The target is a DUF433 domain-containing protein from Acidobacteriota.

Target sequence: MASLDWTQCPAVESVPGKRSGAWVFRDTRTPVSVVFENLEAGATISEVMEWFHLSHEQVTAVLEFAARSLDAPPGMQAPALAVDAHTLR

Starting nanobody, numbered sequentially along its chain: QVQLVESGGGVVQPGRSLRLSCAASGFALEFYVTGWYRQAPGKQRELVAYIGPITSSTRYADSVKGRFTISRDNSKNTMYLQMNSLKPEDTAVYYCARINLKYPSRNYWGQGTQVTVSS

Co-folded model of the target and the binder:
Amino acid sequence: MASLDWTQCPAVESVPGKRSGAWVFRDTRTPVSVVFENLEAGATISEVMEWFHLSHEQVTAVLEFAARSLDAPPGMQAPALAVDAHTLR
Amino acid sequence: QVQLVESGGGVVQPGRSLRLSCAASGFALEFYVTGWYRQAPGKQRELVAYIGPITSSTRYADSVKGRFTISRDNSKNTMYLQMNSLKPEDTAVYYCARINLKYPSRNYWGQGTQVTVSS
């Protein structure tokens, strides 16, 4: 299953022993997933910020990361095309 | 799997009290909007009270303000509804729910517990 690579999102972290390594907002114990679930359930960004003690920057960072991740082509395996892969460094 | 199980319903006389419990599993109550609905015979299911994530902000239907209190015990993952000064009009099946504020059809529901207030 393809999933977002949250290691590329600076606002979040996965730490062994903190919520079993689930993705949380950096320096918090708040799972990133509950922000998405509450927004889907009709909470406003302001309510999420107030409830979870998150800054506007923290909330928008995960939304922007998710949006950018959807712009990448889905499901591509490592390129079989050797010509350009070596030159992209 | 999200599950909600109500308990504490019964038959009581007007003016008496009951306390309903809702044990949740598959999610931590403290991270979601949760609360109580009720449905009287022949009526639509209506919101009674809800409690917000973390800071425990609460909201009540006008008909129950001052009589009912919603609360949550995070260590037991259990939500409560304290119902005081019960009236015959409070007779209904009470459901606990994880609430979708925008689309109530997406609520997660318990099976319900009957509360009957009669002389």

All the structures and binding outcomes here come from computation, not from measurement.

## Step 1: position 31

We begin in the binder's CDR1 with F to T at position 31, and the design ranks far worse. In the parent, our best design so far, F31 rests against target R19, P31, V34 and F52, and its backbone hydrogen-bonds to target N38. The mutant cannot be placed reliably on the target. Threonine is probably too small and polar for this largely hydrophobic patch, and F31 stays.

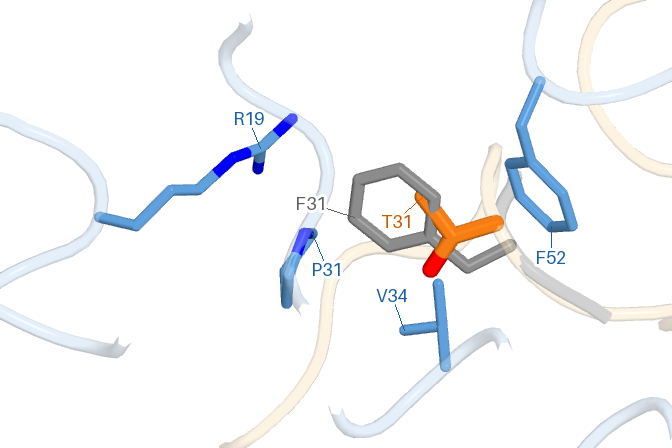
F to T at position 31, with the old side chain in gray, the new one in orange, and target R19, P31, V34 and F52 in blue. Dashes in these pictures mark polar contacts in a single prediction; only those that persist from model to model count as bonds in the text.

## Step 2: positions 33 and 53

Next come V to L at position 33 in CDR1 and P to Y at position 53 in CDR2. Together they score far below the parent. Both original residues lie against target W51, and the proline also meets target F52. With no convincing pose for the mutant, we can only suspect crowding or a reshaped loop. Neither mutation can be singled out, and both are dropped.

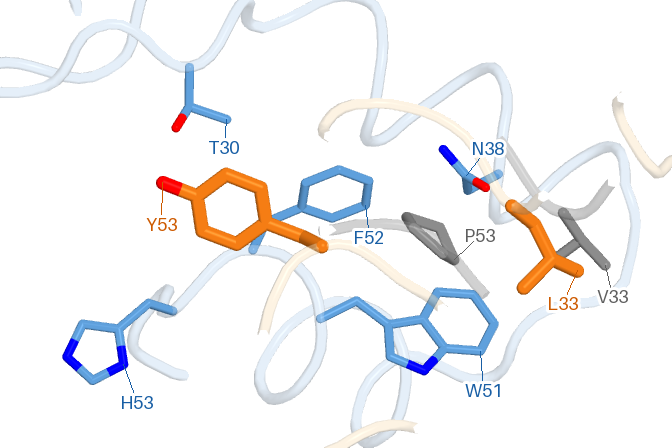
V to L at position 33 and P to Y at position 53, near target N38, W51 and F52.

## Step 3: position 32

With Y to K at position 32, we expect a far weaker binder. The parent's tyrosine, in CDR1, leans on target E37 and hydrogen-bonds to it. You might think a lysine would suit that glutamate, yet no dependable binding pose emerges. A positive charge apparently cannot replace the ring and its hydroxyl, so we keep Y32.

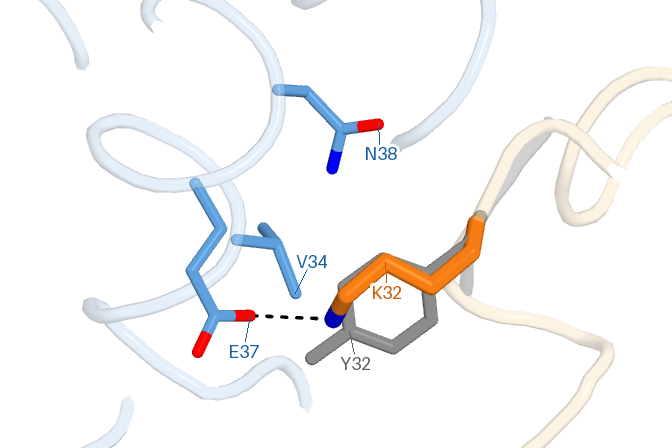
Y to K at position 32, beside target V34, E37 and N38.

## Step 4: positions 98 and 100

Moving to CDR3, we pair R to A at position 98 with N to I at position 100, and the result ranks far worse. Binder R98 has no persistent target contact, while N100 hydrogen-bonds to target E40 and sits against A41. The mutant's placement is uncertain. Isoleucine cannot form that side-chain bond, and the arginine might support the loop, so either loss could matter. We keep neither mutation.

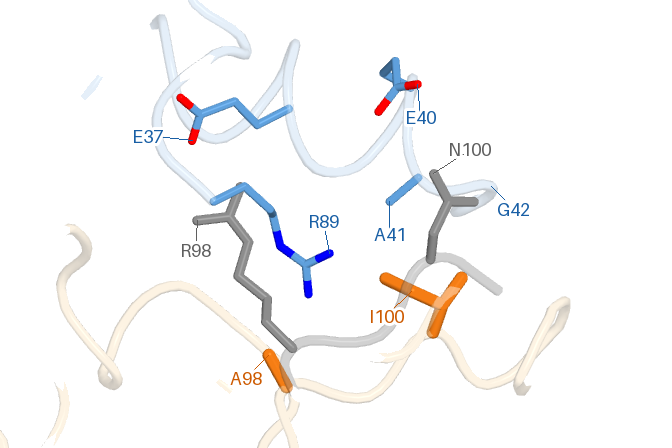
R to A at position 98 and N to I at position 100, with target E37, E40 and A41.

## Step 5: positions 55 and 102

Now take T to V at position 55 in CDR2, along with K to Y at position 102 in CDR3. This design scores below the parent. Binder T55 only brushes target W51 and H53, and valine makes no lasting contact. K102 grazes target A41 and G42, whereas tyrosine settles against G42. These small shifts do not clearly explain the decline, and the parent stands.

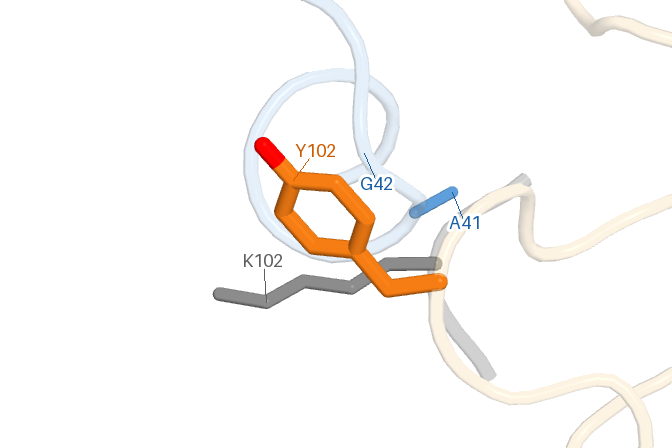
K to Y at position 102, next to target A41 and G42.

## Step 6: positions 54 and 102

Combining I to F at position 54 with K to Q at position 102 leaves the ranking about the same. In CDR2, phenylalanine covers target W51 and F52, as isoleucine does. Binder Q102 meets target G42 and forms a backbone-to-backbone hydrogen bond with A41, but binder V33 loses touch with target W51. Gains and losses may cancel, and we stay with the parent.

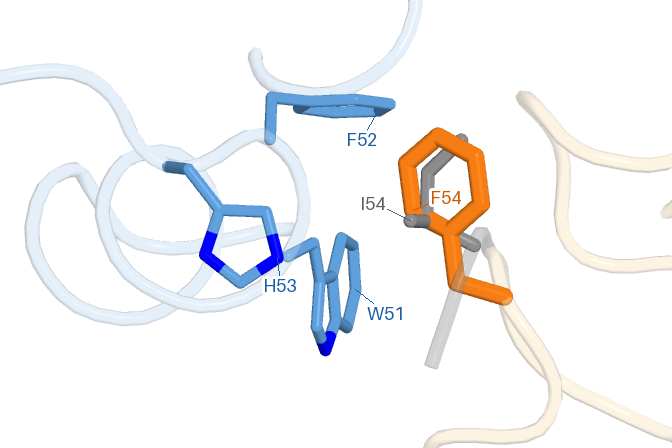
I to F at position 54, with target W51, F52 and H53.

## Step 7: position 106

The mutation R to I at position 106, in CDR3, is expected to give a weaker binder. Arginine forms a salt bridge with target E40, which isoleucine hardly reaches. Binder L101 picks up contact with target G42, but that seems a poor exchange for the charge pair. R106 remains.

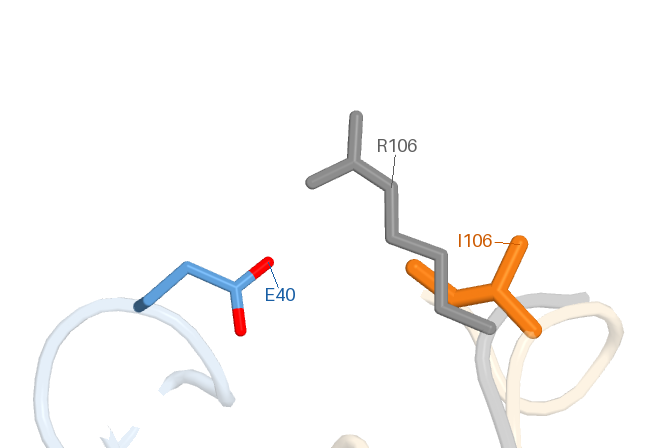
R to I at position 106, opposite target E40.

## Step 8: positions 31 and 102

Here we make F to A at position 31 and K to T at position 102. The pair scores far below the parent, and the complex cannot be modelled with confidence. Alanine removes the ring that lies against target R19, P31, V34 and F52, while the lysine has little contact to lose. Step 1 makes position 31 the likelier cause, though this step alone cannot separate them. Both are discarded.

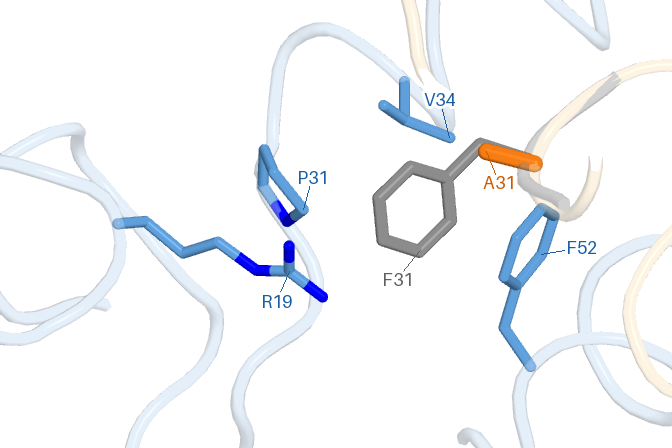
F to A at position 31, among target R19, P31, V34 and F52.

## Step 9: position 54

Back in CDR2, I to M at position 54 ranks better than the parent. Both side chains rest on target W51 and F52, so the contacts offer no clear explanation. Perhaps the flexible, unbranched methionine fits those rings more comfortably in the loop as it now stands. M54 is carried forward in the new parent.

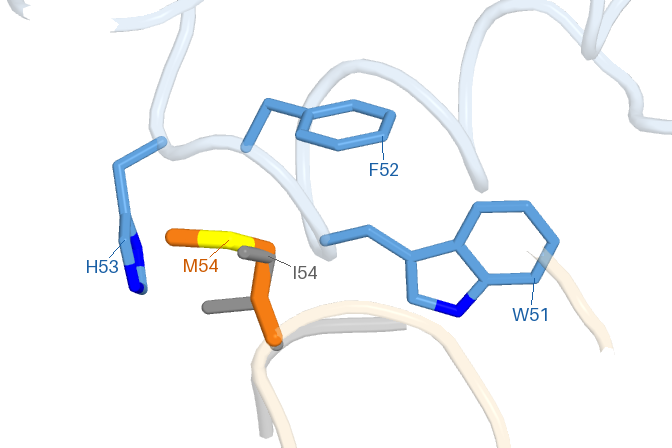
I to M at position 54, beside target W51, F52 and H53.

## Step 10: position 102

On its own, K to T at position 102 scores about level with the parent. Threonine skims target A41 and G42 just as lysine does, and binder L101 gains contact with G42. We keep the lysine, but we have more reason to attribute the drop in step 8 to the alanine at position 31.

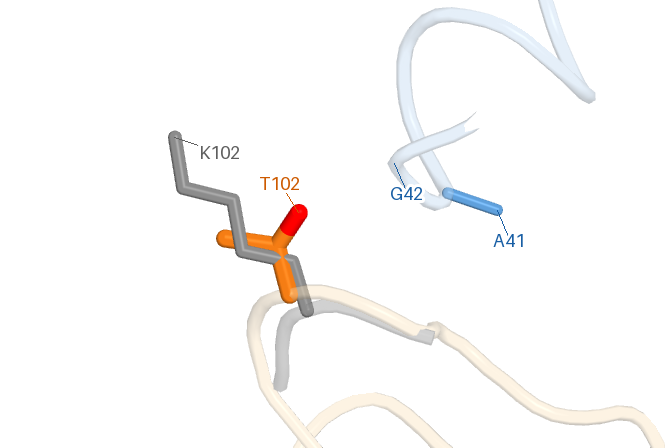
K to T at position 102, near target A41 and G42.

## Step 11: position 101

One residue earlier in CDR3, we try L to R at position 101, and the design is expected to be a stronger binder. The hydrogen bond between this residue's backbone and that of target A41 survives, and arginine adds a salt bridge to target E47. The gain plausibly comes from reaching an acidic group that leucine leaves unpaired. R101 joins the parent.

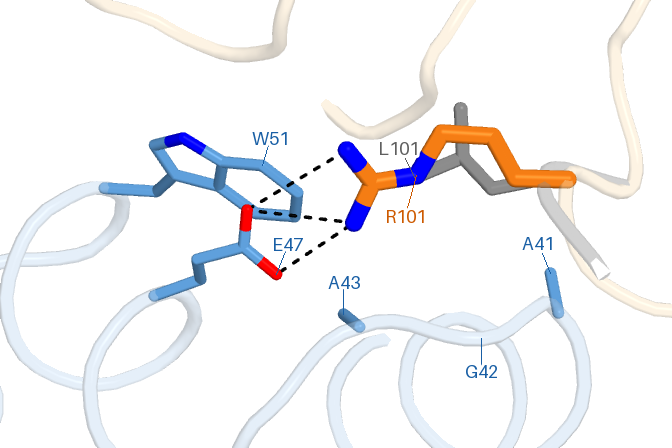
L to R at position 101, with target A41, G42 and E47.

## Step 12: positions 31 and 52

This step brings F to L at position 31 together with G to L at position 52, and it scores above the parent. Binder L31 gives up target R19 but still meets P31, V34 and F52, and keeps the backbone hydrogen bond to N38. In CDR2, L52 reaches target W51, where glycine has no regular contact. Leucine seems large enough for the first patch while adding hydrophobic surface at the second. We cannot divide the credit, and both mutations go forward.

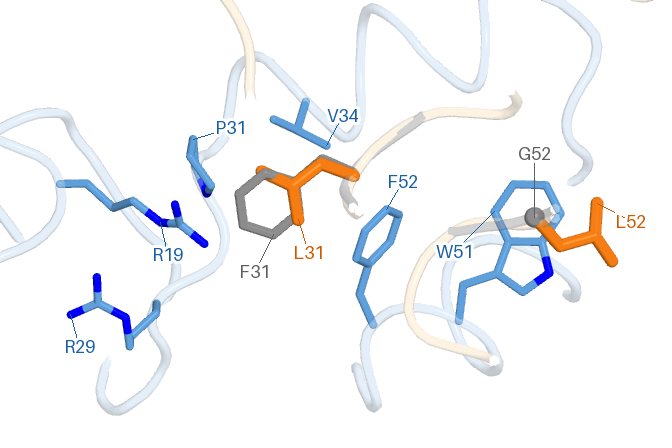
F to L at position 31 and G to L at position 52, with target P31, V34, W51 and F52.

## Step 13: position 52

Changing L to P at position 52 makes little difference to the ranking. Proline also lies against target W51, suggesting that either nonpolar side chain can serve. Elsewhere, binder R101 gains a hydrogen bond to the backbone of target G42, and binder L31 slips away from target P31. The parent retains L52.

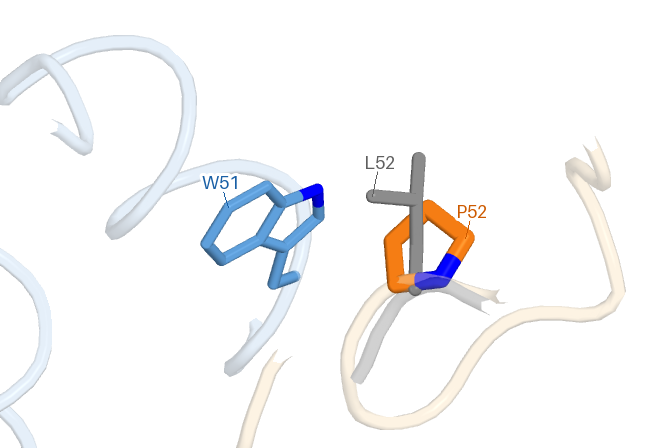
L to P at position 52, beside target W51.

## Step 14: position 32

We return to CDR1 for Y to N at position 32, which ranks worse. In this parent, tyrosine lies against target V34 and E37 and hydrogen-bonds to E37. Asparagine makes only glancing contact with target E37 and N38, and a backbone hydrogen bond now present between binder K102 and target A41 disappears. Taken with step 3, this suggests that polarity is insufficient without the tyrosine's shape. Y32 stays.

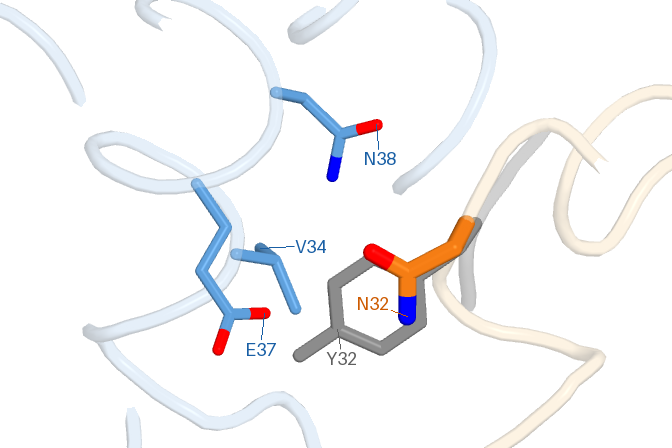
Y to N at position 32, near target V34, E37 and N38.

## Step 15: positions 33 and 101

Put V to W at position 33 alongside R to I at position 101, and we expect a weaker binder. Tryptophan extends beyond valine's partner, target W51, to A41, G42 and A43, and binder R98 gains a salt bridge with target E37. However, binder L31 loses target P31, and binder P53 loses target F52. I101 keeps the backbone bond to target A41 but forfeits the salt bridge to E47. The lost charge, displacement by the bulky ring, or both could be responsible. Neither mutation is kept.

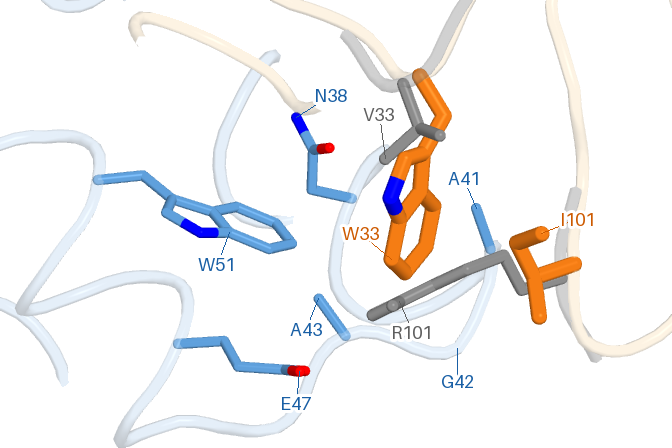
V to W at position 33 and R to I at position 101, with target A41, G42, A43, E47 and W51.

## Step 16: position 102

With K to L at position 102, the design scores roughly even with the parent. Lysine's backbone hydrogen bond to target A41 gives way to leucine resting on G42. Binder R101 also bonds to the backbone of G42, while binder L31 loses target P31. The side chain at 102 seems to matter little here, and the parent is unchanged.

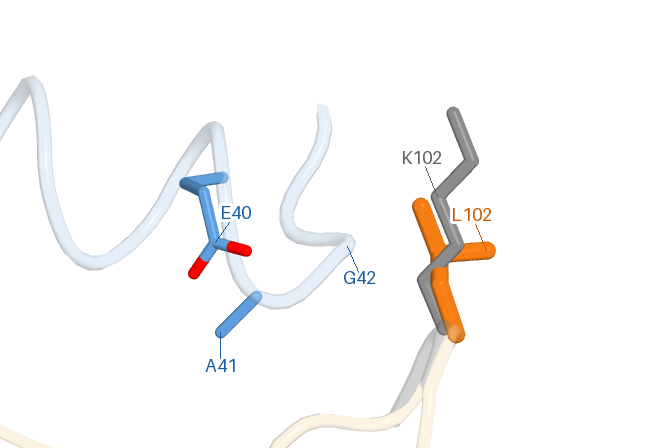
K to L at position 102, alongside target E40, A41 and G42.

## Step 17: position 54

The mutation M to I at position 54 restores the starting residue and ranks about the same. Contact with target W51 and F52 persists, and binder T55 now settles against W51. Methionine's advantage in step 9 may therefore depend on its surroundings, which now include binder L52. We continue with M54.

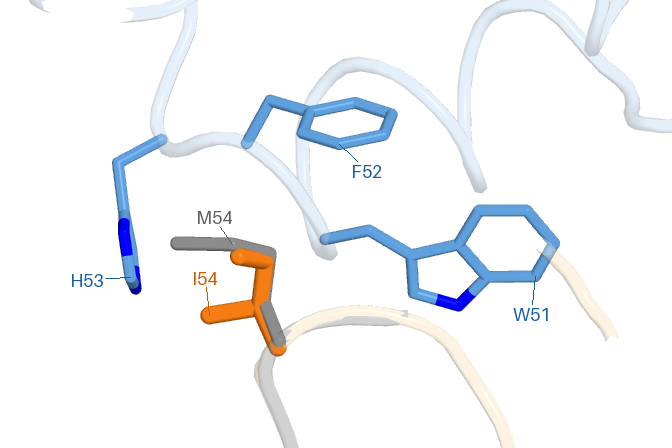
M to I at position 54, with target W51, F52 and H53.

## Step 18: position 100

In CDR3, N to W at position 100 scores below the parent. Tryptophan still sits against target A41 but lacks asparagine's hydrogen bond to E40, and binder L31 loses contact with target P31. A small polar residue appears better suited here, which is consistent with step 4. N100 is retained.

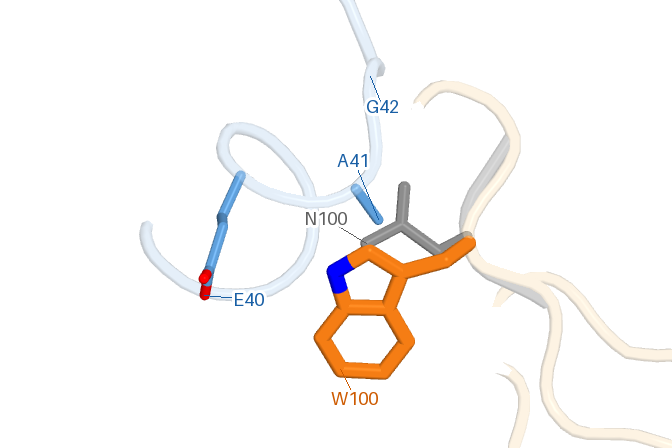
N to W at position 100, near target E40, A41 and G42.

## The resulting design

The best design overall comes from step 12 and ranks far better than the start, with a confidently predicted interface. It carries F to L at position 31, G to L at position 52, I to M at position 54 and L to R at position 101.

Final sequence: QVQLVESGGGVVQPGRSLRLSCAASGFALELYVTGWYRQAPGKQRELVAYILPMTSSTRYADSVKGRFTISRDNSKNTMYLQMNSLKPEDTAVYYCARINRKYPSRNYWGQGTQVTVSS

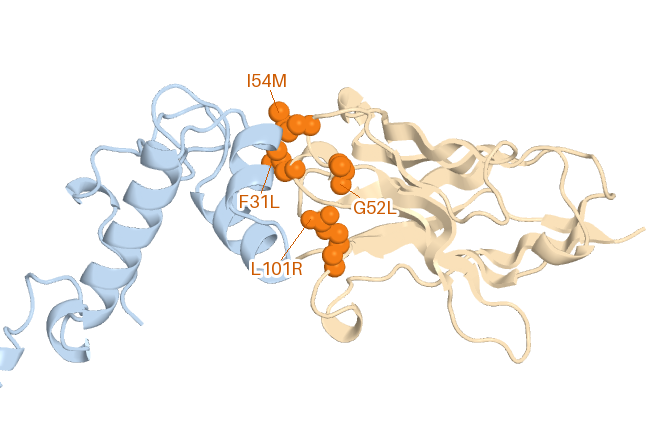
The whole final complex, with the target in pale blue, the binder in pale orange, and side chains that differ from the start as orange spheres.

So what does this target want? The predictions favor hydrophobic coverage of target P31, V34, W51 and F52. Binder position 31 calls for a substantial nonpolar side chain, such as leucine or phenylalanine. Binder V33 and P53 cover the target's aromatic patch, joined by leucine or proline at 52 and methionine or, in the final setting, isoleucine at 54.

Around that core, the predictions favor partners for the target's glutamates: binder Y32 for E37, N100 and R106 for E40, and R101 for E47. In the final model, binder E30 also pairs with target R19, though no step tests it. The binder's backbone at 101 and 102 hydrogen-bonds to target A41, and position 102 accepts several side chains.

The predictions argue against a small residue at binder position 31, against lysine or asparagine at 32, and against trading the polar partners at 100, 101 or 106 for hydrophobic ones. Extra bulk at 33 or 53 also looks risky, although that evidence comes only from paired mutations.